The surface that the binder covers on UPF0102 protein HMPREF0994_06954, from Bacillota, centres on a short beta strand, with one face of a helix and several loops around it. The strand offers backbone groups for hydrogen bonding, and its surroundings mix aromatic rings with polar and charged side chains. The binder is a minibinder of 73 residues. All structures and effects on binding described here are computed predictions, not laboratory measurements.

Target sequence: MNKRELGESYEEAASLYLQKKGVRIAERNFRCRQGEVDLIGWDGEYLVFFEVKYRKNKNAGYPEESVGTGKQKKICGVADYYLYQRRLGESIPVRFDVVAICGECVNWYQNAFDYIRRY

Starting binder sequence: MKKYKSLTAKIEKRGNTLYLNLKLLRFDGKVHLSYFFQPIKNADDLKKGYKKYLKKIKKVMKELEIDKLIFER

Predicted complex (target, then binder):
Amino acid sequence: MNKRELGESYEEAASLYLQKKGVRIAERNFRCRQGEVDLIGWDGEYLVFFEVKYRKNKNAGYPEESVGTGKQKKICGVADYYLYQRRLGESIPVRFDVVAICGECVNWYQNAFDYIRRY
Amino acid sequence: MKKYKSLTAKIEKRGNTLYLNLKLLRFDGKVHLSYFFQPIKNADDLKKGYKKYLKKIKKVMKELEIDKLIFER
Repeated sequence: MNKRELGESYEEAASLYLQKKGVRIAERNFRCRQGEVDLIGWDGEYLVFFEVKYRKNKNAGYPEESVGTGKQKKICGVADYYLYQRRLGESIPVRFDVVAICGECVNWYQNAFDYIRRY
Repeated sequence: MKKYKSLTAKIEKRGNTLYLNLKLLRFDGKVHLSYFFQPIKNADDLKKGYKKYLKKIKKVMKELEIDKLIFER
């Protein structure tokens, strides 16, 4: 299994895990001019943009995970576009989460970075 | 300075899989959920798996300096 196929497998596993936790998955691998987001879903009233990470080493990044500033900007840009395209109001609470998966664990970091709107 | 206010832990068997669910609540209100799983083939595996997860809970509390444990059934 190559790196791309492995990554897609873990994104699927993250989706199933999140659904079991009550998240309604709205989009998978959503792409637009601004970038790509692995999963978009609803966690209660929150519209959540998920970055899914695969970790071979179970100690890497545990108990913390981060998203680089450049990637944060791209994901925020996707959120801007998604809210516009879906005609969602500016009052919708938005959250950016990270899900890190290893062979025997899933780590879900809620509210991993702030929403920086680019108007 | 301590980062985590509490750890909530639950160990569950569903079908042939044993799960450990951890909820780490930070003092700043942020939440980290950790979810472990392993297959269980027989009663011996179940006993060993449960013991392994209890050790993992203790290890997490020690490493992250968490004093408060809420153990759910």

In the starting model, the binder's third strand runs antiparallel to the target strand. Binder residues V31, L33, Y35 and F37 form backbone hydrogen bonds with target residues Q110, W108, V106 and E104, respectively. Between them, binder H32 and S34 hydrogen-bond to target N107, and binder F36 rests against target C105. Away from the strand, binder K3 forms a salt bridge with target E64.

Each round alters the parent sequence, meaning the best binder so far, and compares the variant with it. A variant becomes the parent sequence only if it ranks higher.

## Round 1: position 33

Changing L to P at position 33 makes the design rank far lower. In the parent sequence, L33 sits in the third strand, lying against target W108 and sharing a backbone hydrogen bond with it. The variant cannot be placed reliably on the target. Proline lacks an amide hydrogen and restricts the backbone, so it probably disrupts the strand pairing. Leucine stays.

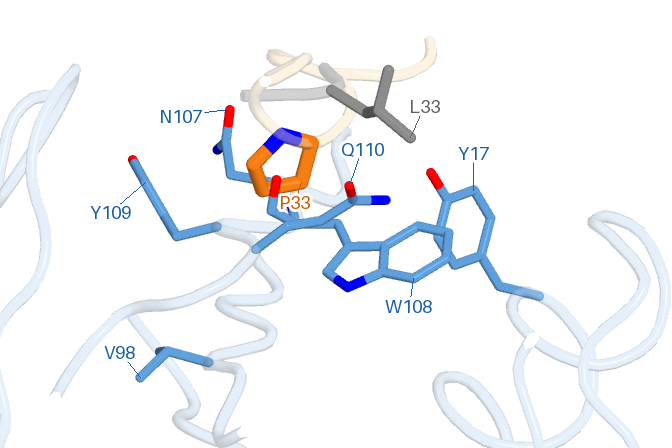
L to P at position 33 is overlaid on the parent pose near target Y17, W108 and Q110, with the old side chain gray, the new one orange and target residues blue. These views use one predicted model apiece and draw its polar contacts as dashes; only those that persist from model to model count as bonds in the text.

## Round 2: position 31

With V to A at position 31, the variant ranks lower. Binder V31, early in the third strand, both hydrogen-bonds to the backbone of target Q110 and nestles against that residue. With alanine, the binding arrangement becomes uncertain. Its smaller side chain offers less surface and favors a strand less than valine does, and either could account for the loss. The change is dropped.

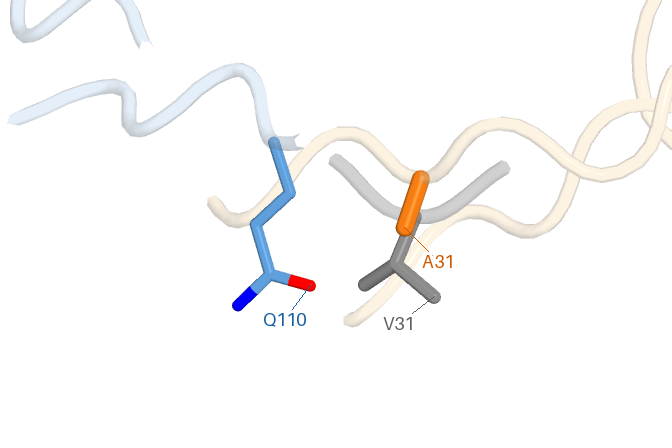
V to A at position 31 is shown beside target Q110.

## Round 3: position 21

The change is N to L at position 21, and the result ranks far lower. Binder N21, in the second strand, only grazes target K21, yet the leucine variant has no dependable placement. So light a contact does not explain so large a drop, although a polar amide plausibly suits a neighboring lysine better than a hydrocarbon does. Asparagine is retained.

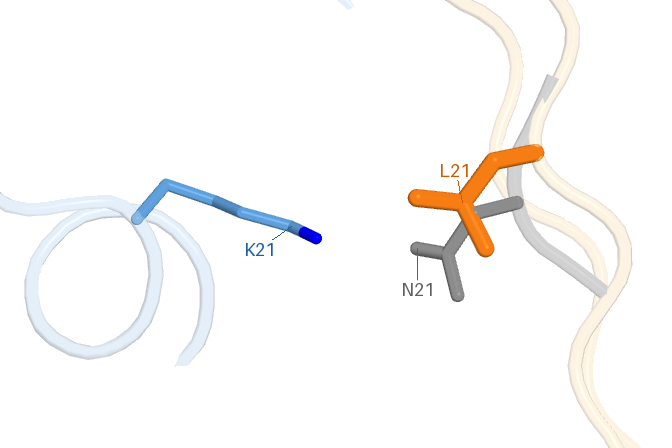
N to L at position 21 appears with target K21.

## Round 4: position 14

A variant carrying R to D at position 14 ranks higher. Binder R14, in the first strand, has no consistent contact with the target, whereas D14 comes just within reach of K20 on the target helix. Binder Y35 also gains a contact with target K21. Replacing a positive charge with a negative one near these lysines probably improves the electrostatic match. This variant becomes the parent sequence.

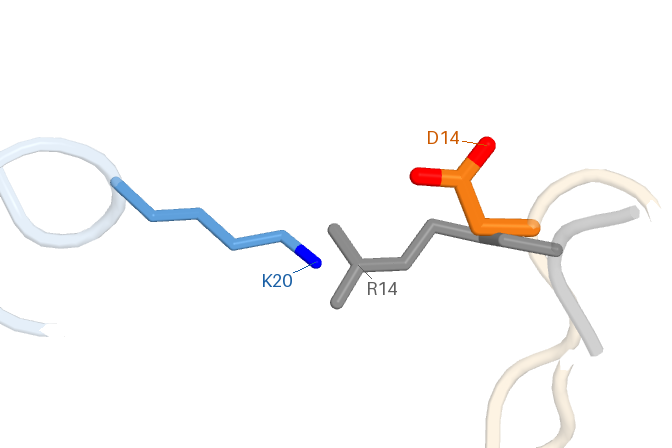
R to D at position 14 is drawn next to target K20.

## Round 5: position 28

After a change of D to A at position 28, the design ranks far lower. Binder D28 lies in a loop and has no lasting contact with the target, but without it the prediction fails to settle on a reliable complex. The contacts do not explain this. Aspartate often stabilizes turns, so it may help shape the loop leading into the third strand. D28 is kept.

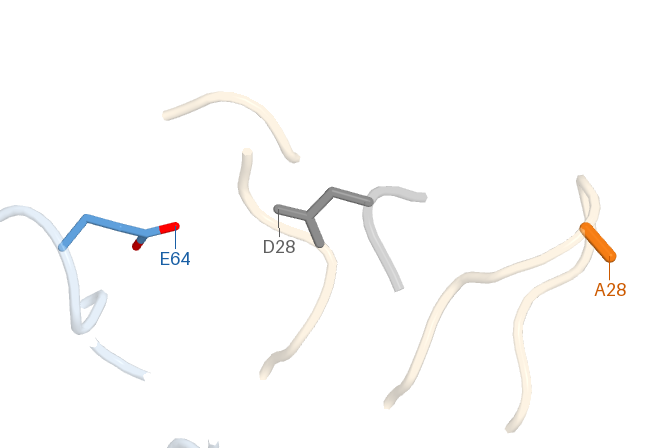
D to A at position 28 is superimposed on the parent pose, with target E64 in view.

## Round 6: position 33

The variant with L to Q at position 33 ranks lower. Glutamine preserves both the backbone hydrogen bond and the packing that leucine has with target W108. Elsewhere, a hydrogen bond from binder N21 to target K21, present in the current parent sequence, disappears. A longer, polar side chain may fit this site less well and disturb the nearby contact with the helix. The parent sequence stands.

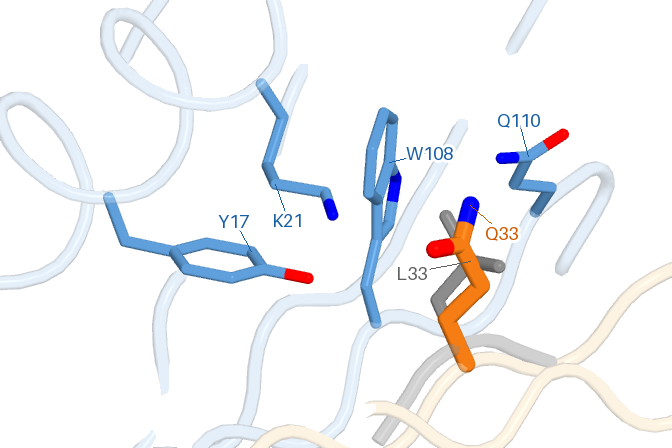
L to Q at position 33 is shown among target Y17, K21, W108 and Q110.

## Round 7: position 64

Changing L to Y at position 64 leaves the ranking about the same. In the parent sequence, L64 projects from the binder's helix onto target Y62. Tyrosine maintains that contact and adds a hydrogen bond to the Y62 backbone, while binder S34 and F36 also come to rest against Y62. These additions bring no clear predicted benefit, a reminder that a busier interface need not be a better one. Leucine remains.

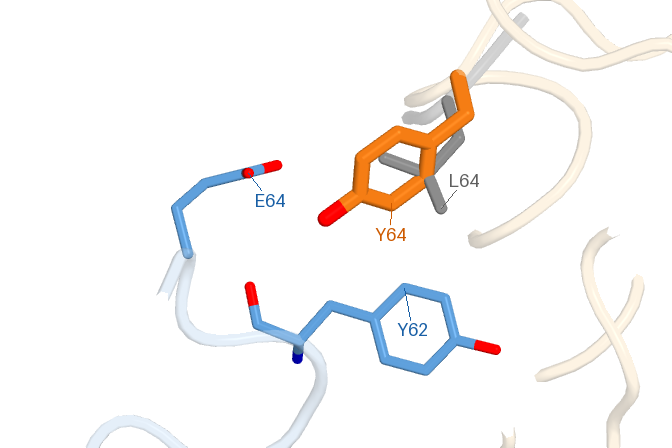
L to Y at position 64 appears alongside target Y62 and E64.

## Round 8: position 31

With V to S at position 31, the design ranks lower. Serine keeps the backbone hydrogen bond to target Q110 but loses the packing that valine supplies. Taken with the alanine variant, this suggests that the position benefits from a branched, nonpolar side chain as well as from backbone pairing. Valine stays.

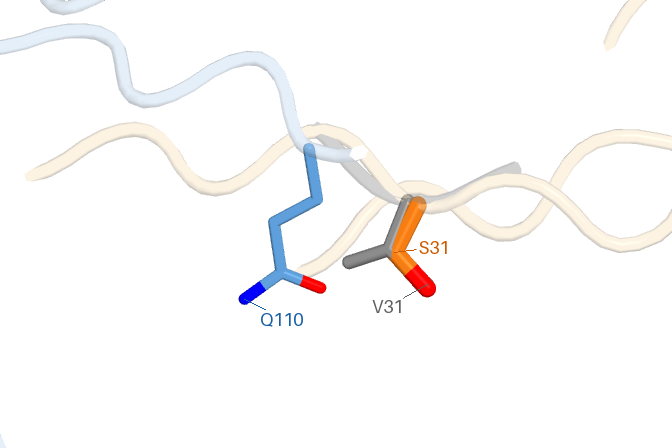
V to S at position 31 is drawn with target Q110.

## Round 9: positions 30 and 33

Together, K to R at position 30 and L to V at position 33 rank lower than the parent sequence. Binder K30, in the third strand, hydrogen-bonds to the backbone of target N111, whereas R30 here only skims target Q110, N111, A112 and D114. Binder V33 holds the backbone bond to target W108 but no longer lies against it, probably because valine is shorter than leucine. Both sites lose an interaction, so the drop cannot be assigned to either alone. Neither change is carried forward.

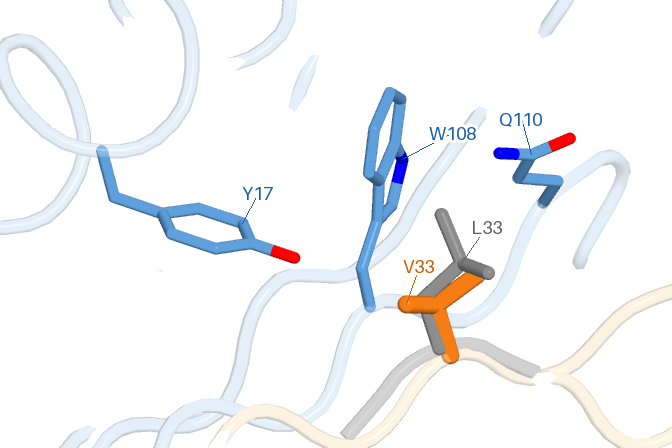
L to V at position 33 is shown with target Y17, W108 and Q110.

## Round 10: position 33

The change of L to I at position 33 yields a design that ranks lower. Isoleucine retains the backbone bond and close contact with target W108, but the hydrogen bond between binder N21 and target K21 is lost, as it is with glutamine. Leucine and isoleucine are equal in size and differ in where they branch, so shape appears to matter here beyond nonpolar character. Leucine is kept.

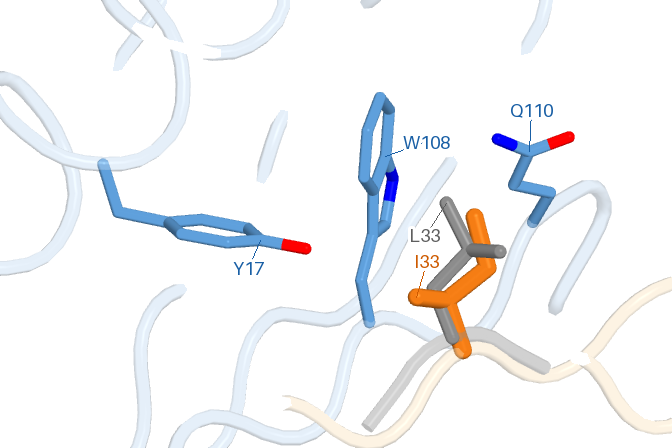
L to I at position 33 is seen near target Y17, W108 and Q110.

## Round 11: position 30

A design with K to H at position 30 ranks lower. The lysine's hydrogen bond to the backbone of target N111 gives way to a histidine that hydrogen-bonds to N111 and leans against it. Contact thus persists and does not itself explain the result. Histidine is shorter and mostly uncharged, which may be less suitable for a target loop that carries the acidic D114. The change is set aside.

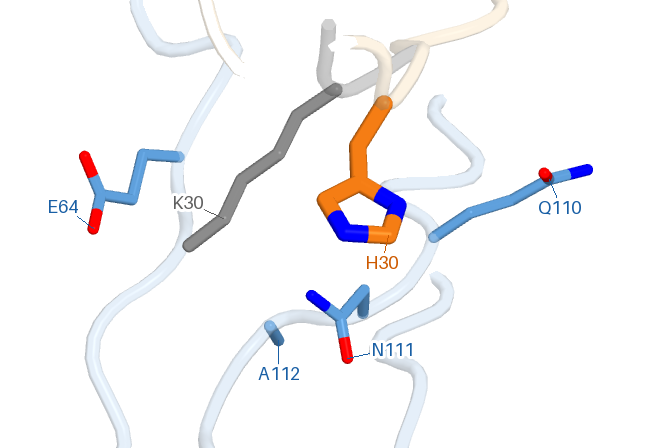
K to H at position 30 appears with target E64, Q110, N111 and A112.

## Round 12: positions 33 and 35

Combining L to N at position 33 with Y to T at position 35 gives about the same rank as the parent sequence. Binder N33 keeps the backbone bond and packing with target W108. Binder Y35 lies against target Y17, K21 and V106; T35 confines its packing to Y17, adds a hydrogen bond to it, and preserves the backbone bond with V106. Since the single replacements of L33 so far all rank lower, a cost there may be offset by a gain at position 35, though this pair cannot establish that. The parent sequence is unchanged.

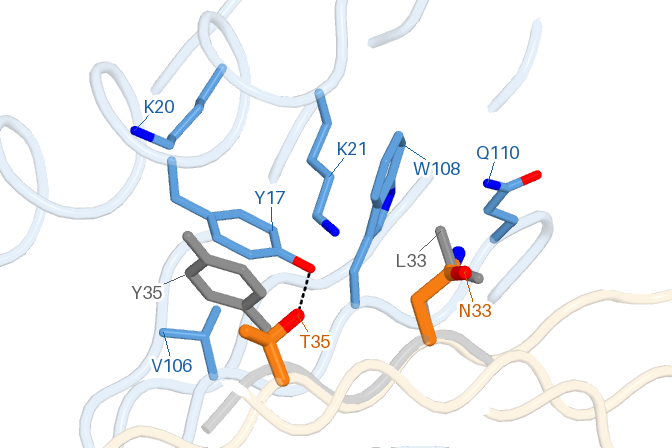
L to N at position 33 and Y to T at position 35 are shown with target Y17, K21, V106 and W108.

## Round 13: positions 31 and 35

When V to P at position 31 accompanies Y to V at position 35, the variant ranks far lower. The original residues pair with the backbone of target Q110 and V106, respectively, and the variant has no trustworthy docked arrangement. Proline in the pairing strand is a likely cause. Valine also removes the ring that meets the target helix, however, and the effects cannot be separated. Both changes are discarded.

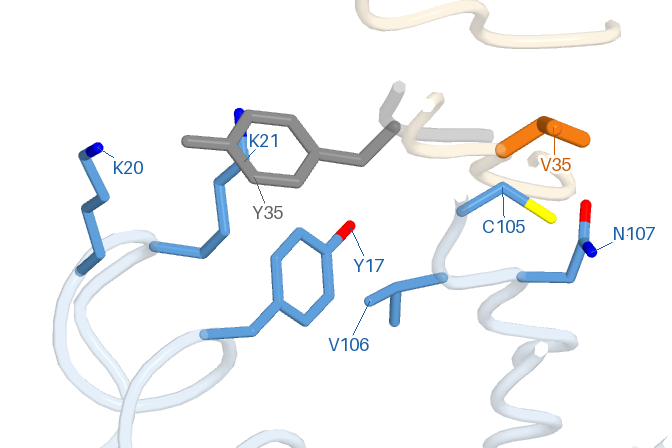
Y to V at position 35 is overlaid on the parent pose near target Y17, K20, K21 and V106.

## Round 14: positions 4 and 35

The changes are Y to W at position 4 and Y to V at position 35, and the design ranks far lower. Binder Y4, in a loop, makes only glancing contact with target Y62, while binder Y35 spans target Y17, K21 and V106. The variant's position on the target is unresolved. V35 is common to this round and the previous one, which casts suspicion on it, but the bulkier tryptophan could also be responsible. Both tyrosines stay.

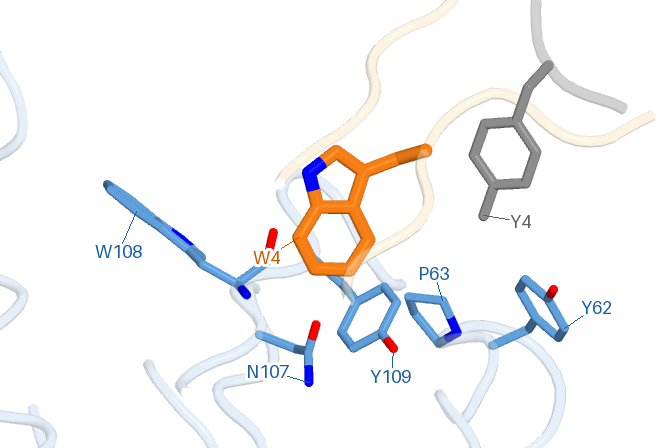
Y to W at position 4 is laid over the parent pose, with target Y62, P63 and Y109 drawn.

## Round 15: position 36

Changing F to R at position 36 produces a variant that ranks far lower. Binder F36 covers target C105 from within the third strand, and with arginine no reliable complex emerges. A flexible, charged side chain is probably a poor substitute for a nonpolar ring against cysteine, and it may also unsettle the binder's own packing. Phenylalanine is retained.

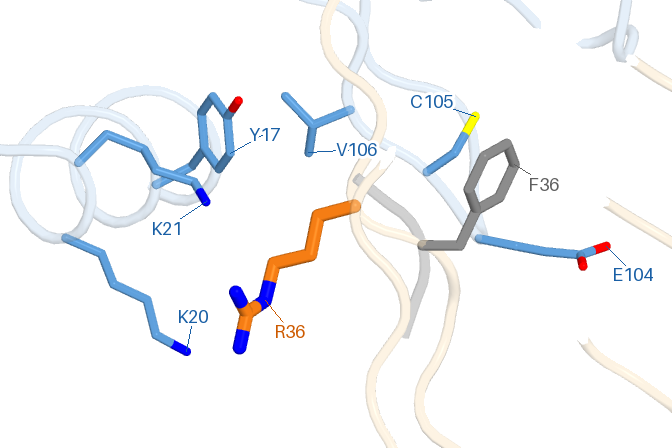
F to R at position 36 is superimposed on the parent pose beside target E104, C105 and V106.

## Round 16: position 64

With L to F at position 64, the rank is essentially unchanged. Phenylalanine rests against target Y62, as leucine does. Along with the tyrosine variant, this suggests that the site accepts several large side chains and gains little from an aromatic ring. The parent sequence keeps leucine.

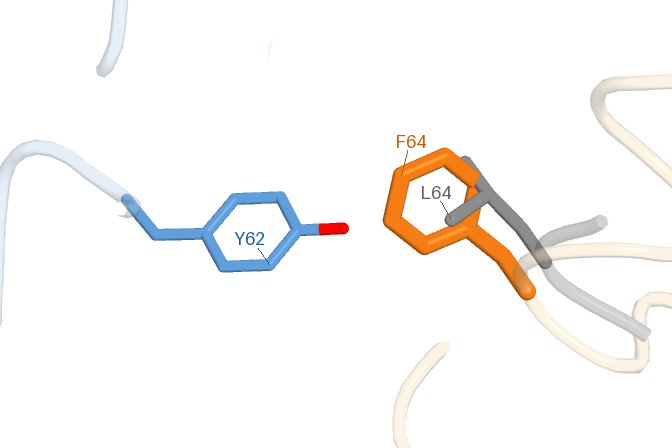
L to F at position 64 is shown next to target Y62.

## Round 17: positions 19 and 30

Together, Y to I at position 19 and K to R at position 30 rank higher than the parent sequence. Position 19, in the binder's second strand, only brushes target K20 with either side chain. Binder R30 keeps the hydrogen bond to the backbone of target N111 and adds a salt bridge with target D114, while binder Y35 loses its contact with target K21.

Arginine's broad, charged tip can engage a backbone carbonyl and a carboxylate at once, which makes it a plausible source of the gain. Yet R30 forms no such bridge in round 9, where it accompanies V33, so its effect seems to depend on context, and the strand-favoring I19 may contribute too. Both changes enter the parent sequence.

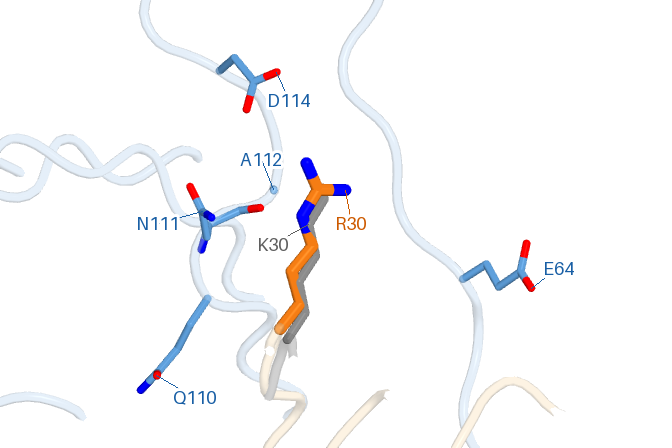
K to R at position 30 is drawn among target Q110, N111, A112 and D114.

## Round 18: positions 33 and 35

A variant with L to E at position 33 and Y to F at position 35 ranks far lower. In the parent sequence, L33 lies against target W108, and Y35 contacts target Y17 and V106 while now hydrogen-bonding to target K20. The variant cannot be positioned with any certainty. Glutamate puts a charge into a site that suits leucine, and phenylalanine lacks the hydroxyl available to K20, so either or both may be at fault. Neither is kept.

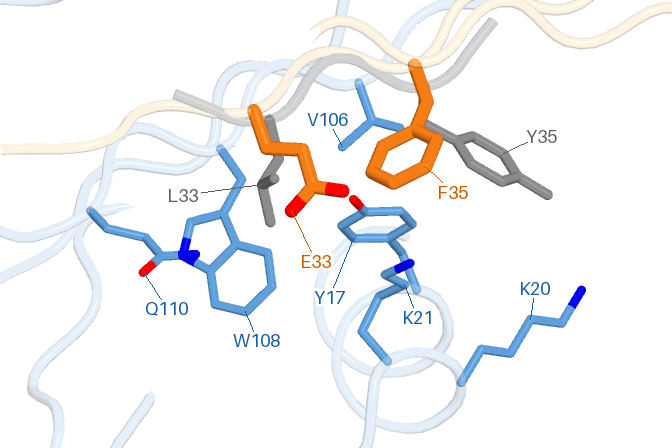
L to E at position 33 and Y to F at position 35 appear with target Y17, K20, V106 and W108.

## Round 19: position 35

Changing Y to T at position 35 makes the design rank far higher. Threonine preserves the backbone bond with target V106 and the contact with target Y17, and it hydrogen-bonds to Y17 where tyrosine bonds to target K20. Packing against V106 is lost, as is that of binder F37 against target E104.

Threonine favors strands and carries its hydroxyl close to the backbone, apparently well placed for Y17. Valine has a similar shape but no hydroxyl, which may bear on rounds 13 and 14, although neither tests it alone. The result also supports the idea that T35 offsets a cost from N33 in round 12. The change is carried forward.

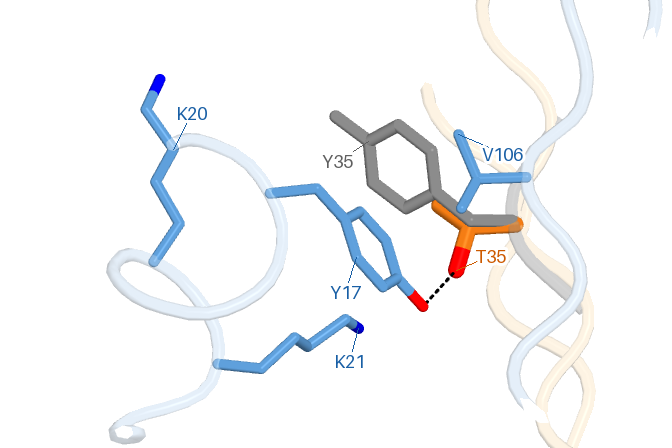
Y to T at position 35 is shown with target Y17, K20, K21 and V106.

## The resulting design

The best design overall is that of round 19, which ranks far higher than the start and has a confidently predicted interface. It carries R to D at position 14, Y to I at position 19, K to R at position 30 and Y to T at position 35.

Final binder sequence: MKKYKSLTAKIEKDGNTLILNLKLLRFDGRVHLSTFFQPIKNADDLKKGYKKYLKKIKKVMKELEIDKLIFER

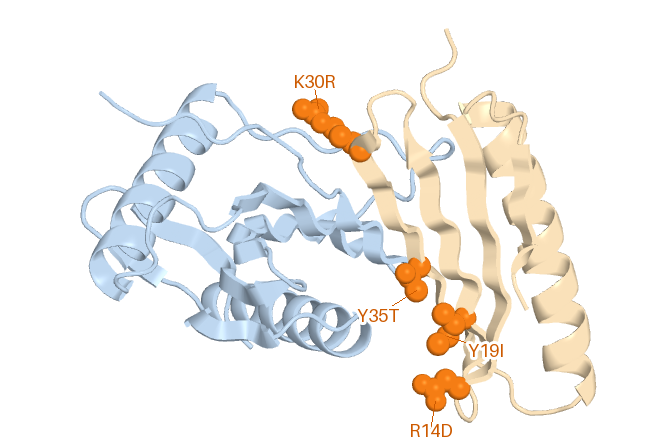
The whole final complex shows the target in pale blue and the binder in pale orange, with side chains that differ from the start as orange spheres.

## What this target wants from a binder

The predictions favor a binder strand whose positions 31, 33, 35 and 37 pair with the backbone of target Q110, W108, V106 and E104. Along it, they prefer valine at 31 against Q110, leucine at 33 against W108, threonine at 35 to hydrogen-bond with Y17, and a nonpolar phenylalanine at 36 over C105. Binder H32 and S34 bond to target N107, though no round varies them.

Around the strand, the models favor complementary polar groups. In the final complex, binder D14 forms a salt bridge with target K20, binder N21 hydrogen-bonds to target K21, and binder R30, adopted together with I19, reaches target N111 and D114. Binder K3 and R26 form salt bridges with target E64, whose importance is untested. Binder position 64 accepts leucine, phenylalanine or tyrosine about equally.

For predicted binding, the changes to avoid are proline in the pairing strand, a smaller residue at 31, departures from leucine's shape at 33, leucine at 21, histidine at 30 and arginine at 36. The predictions also favor keeping the binder's loop residue D28, even though it has no regular partner on the target.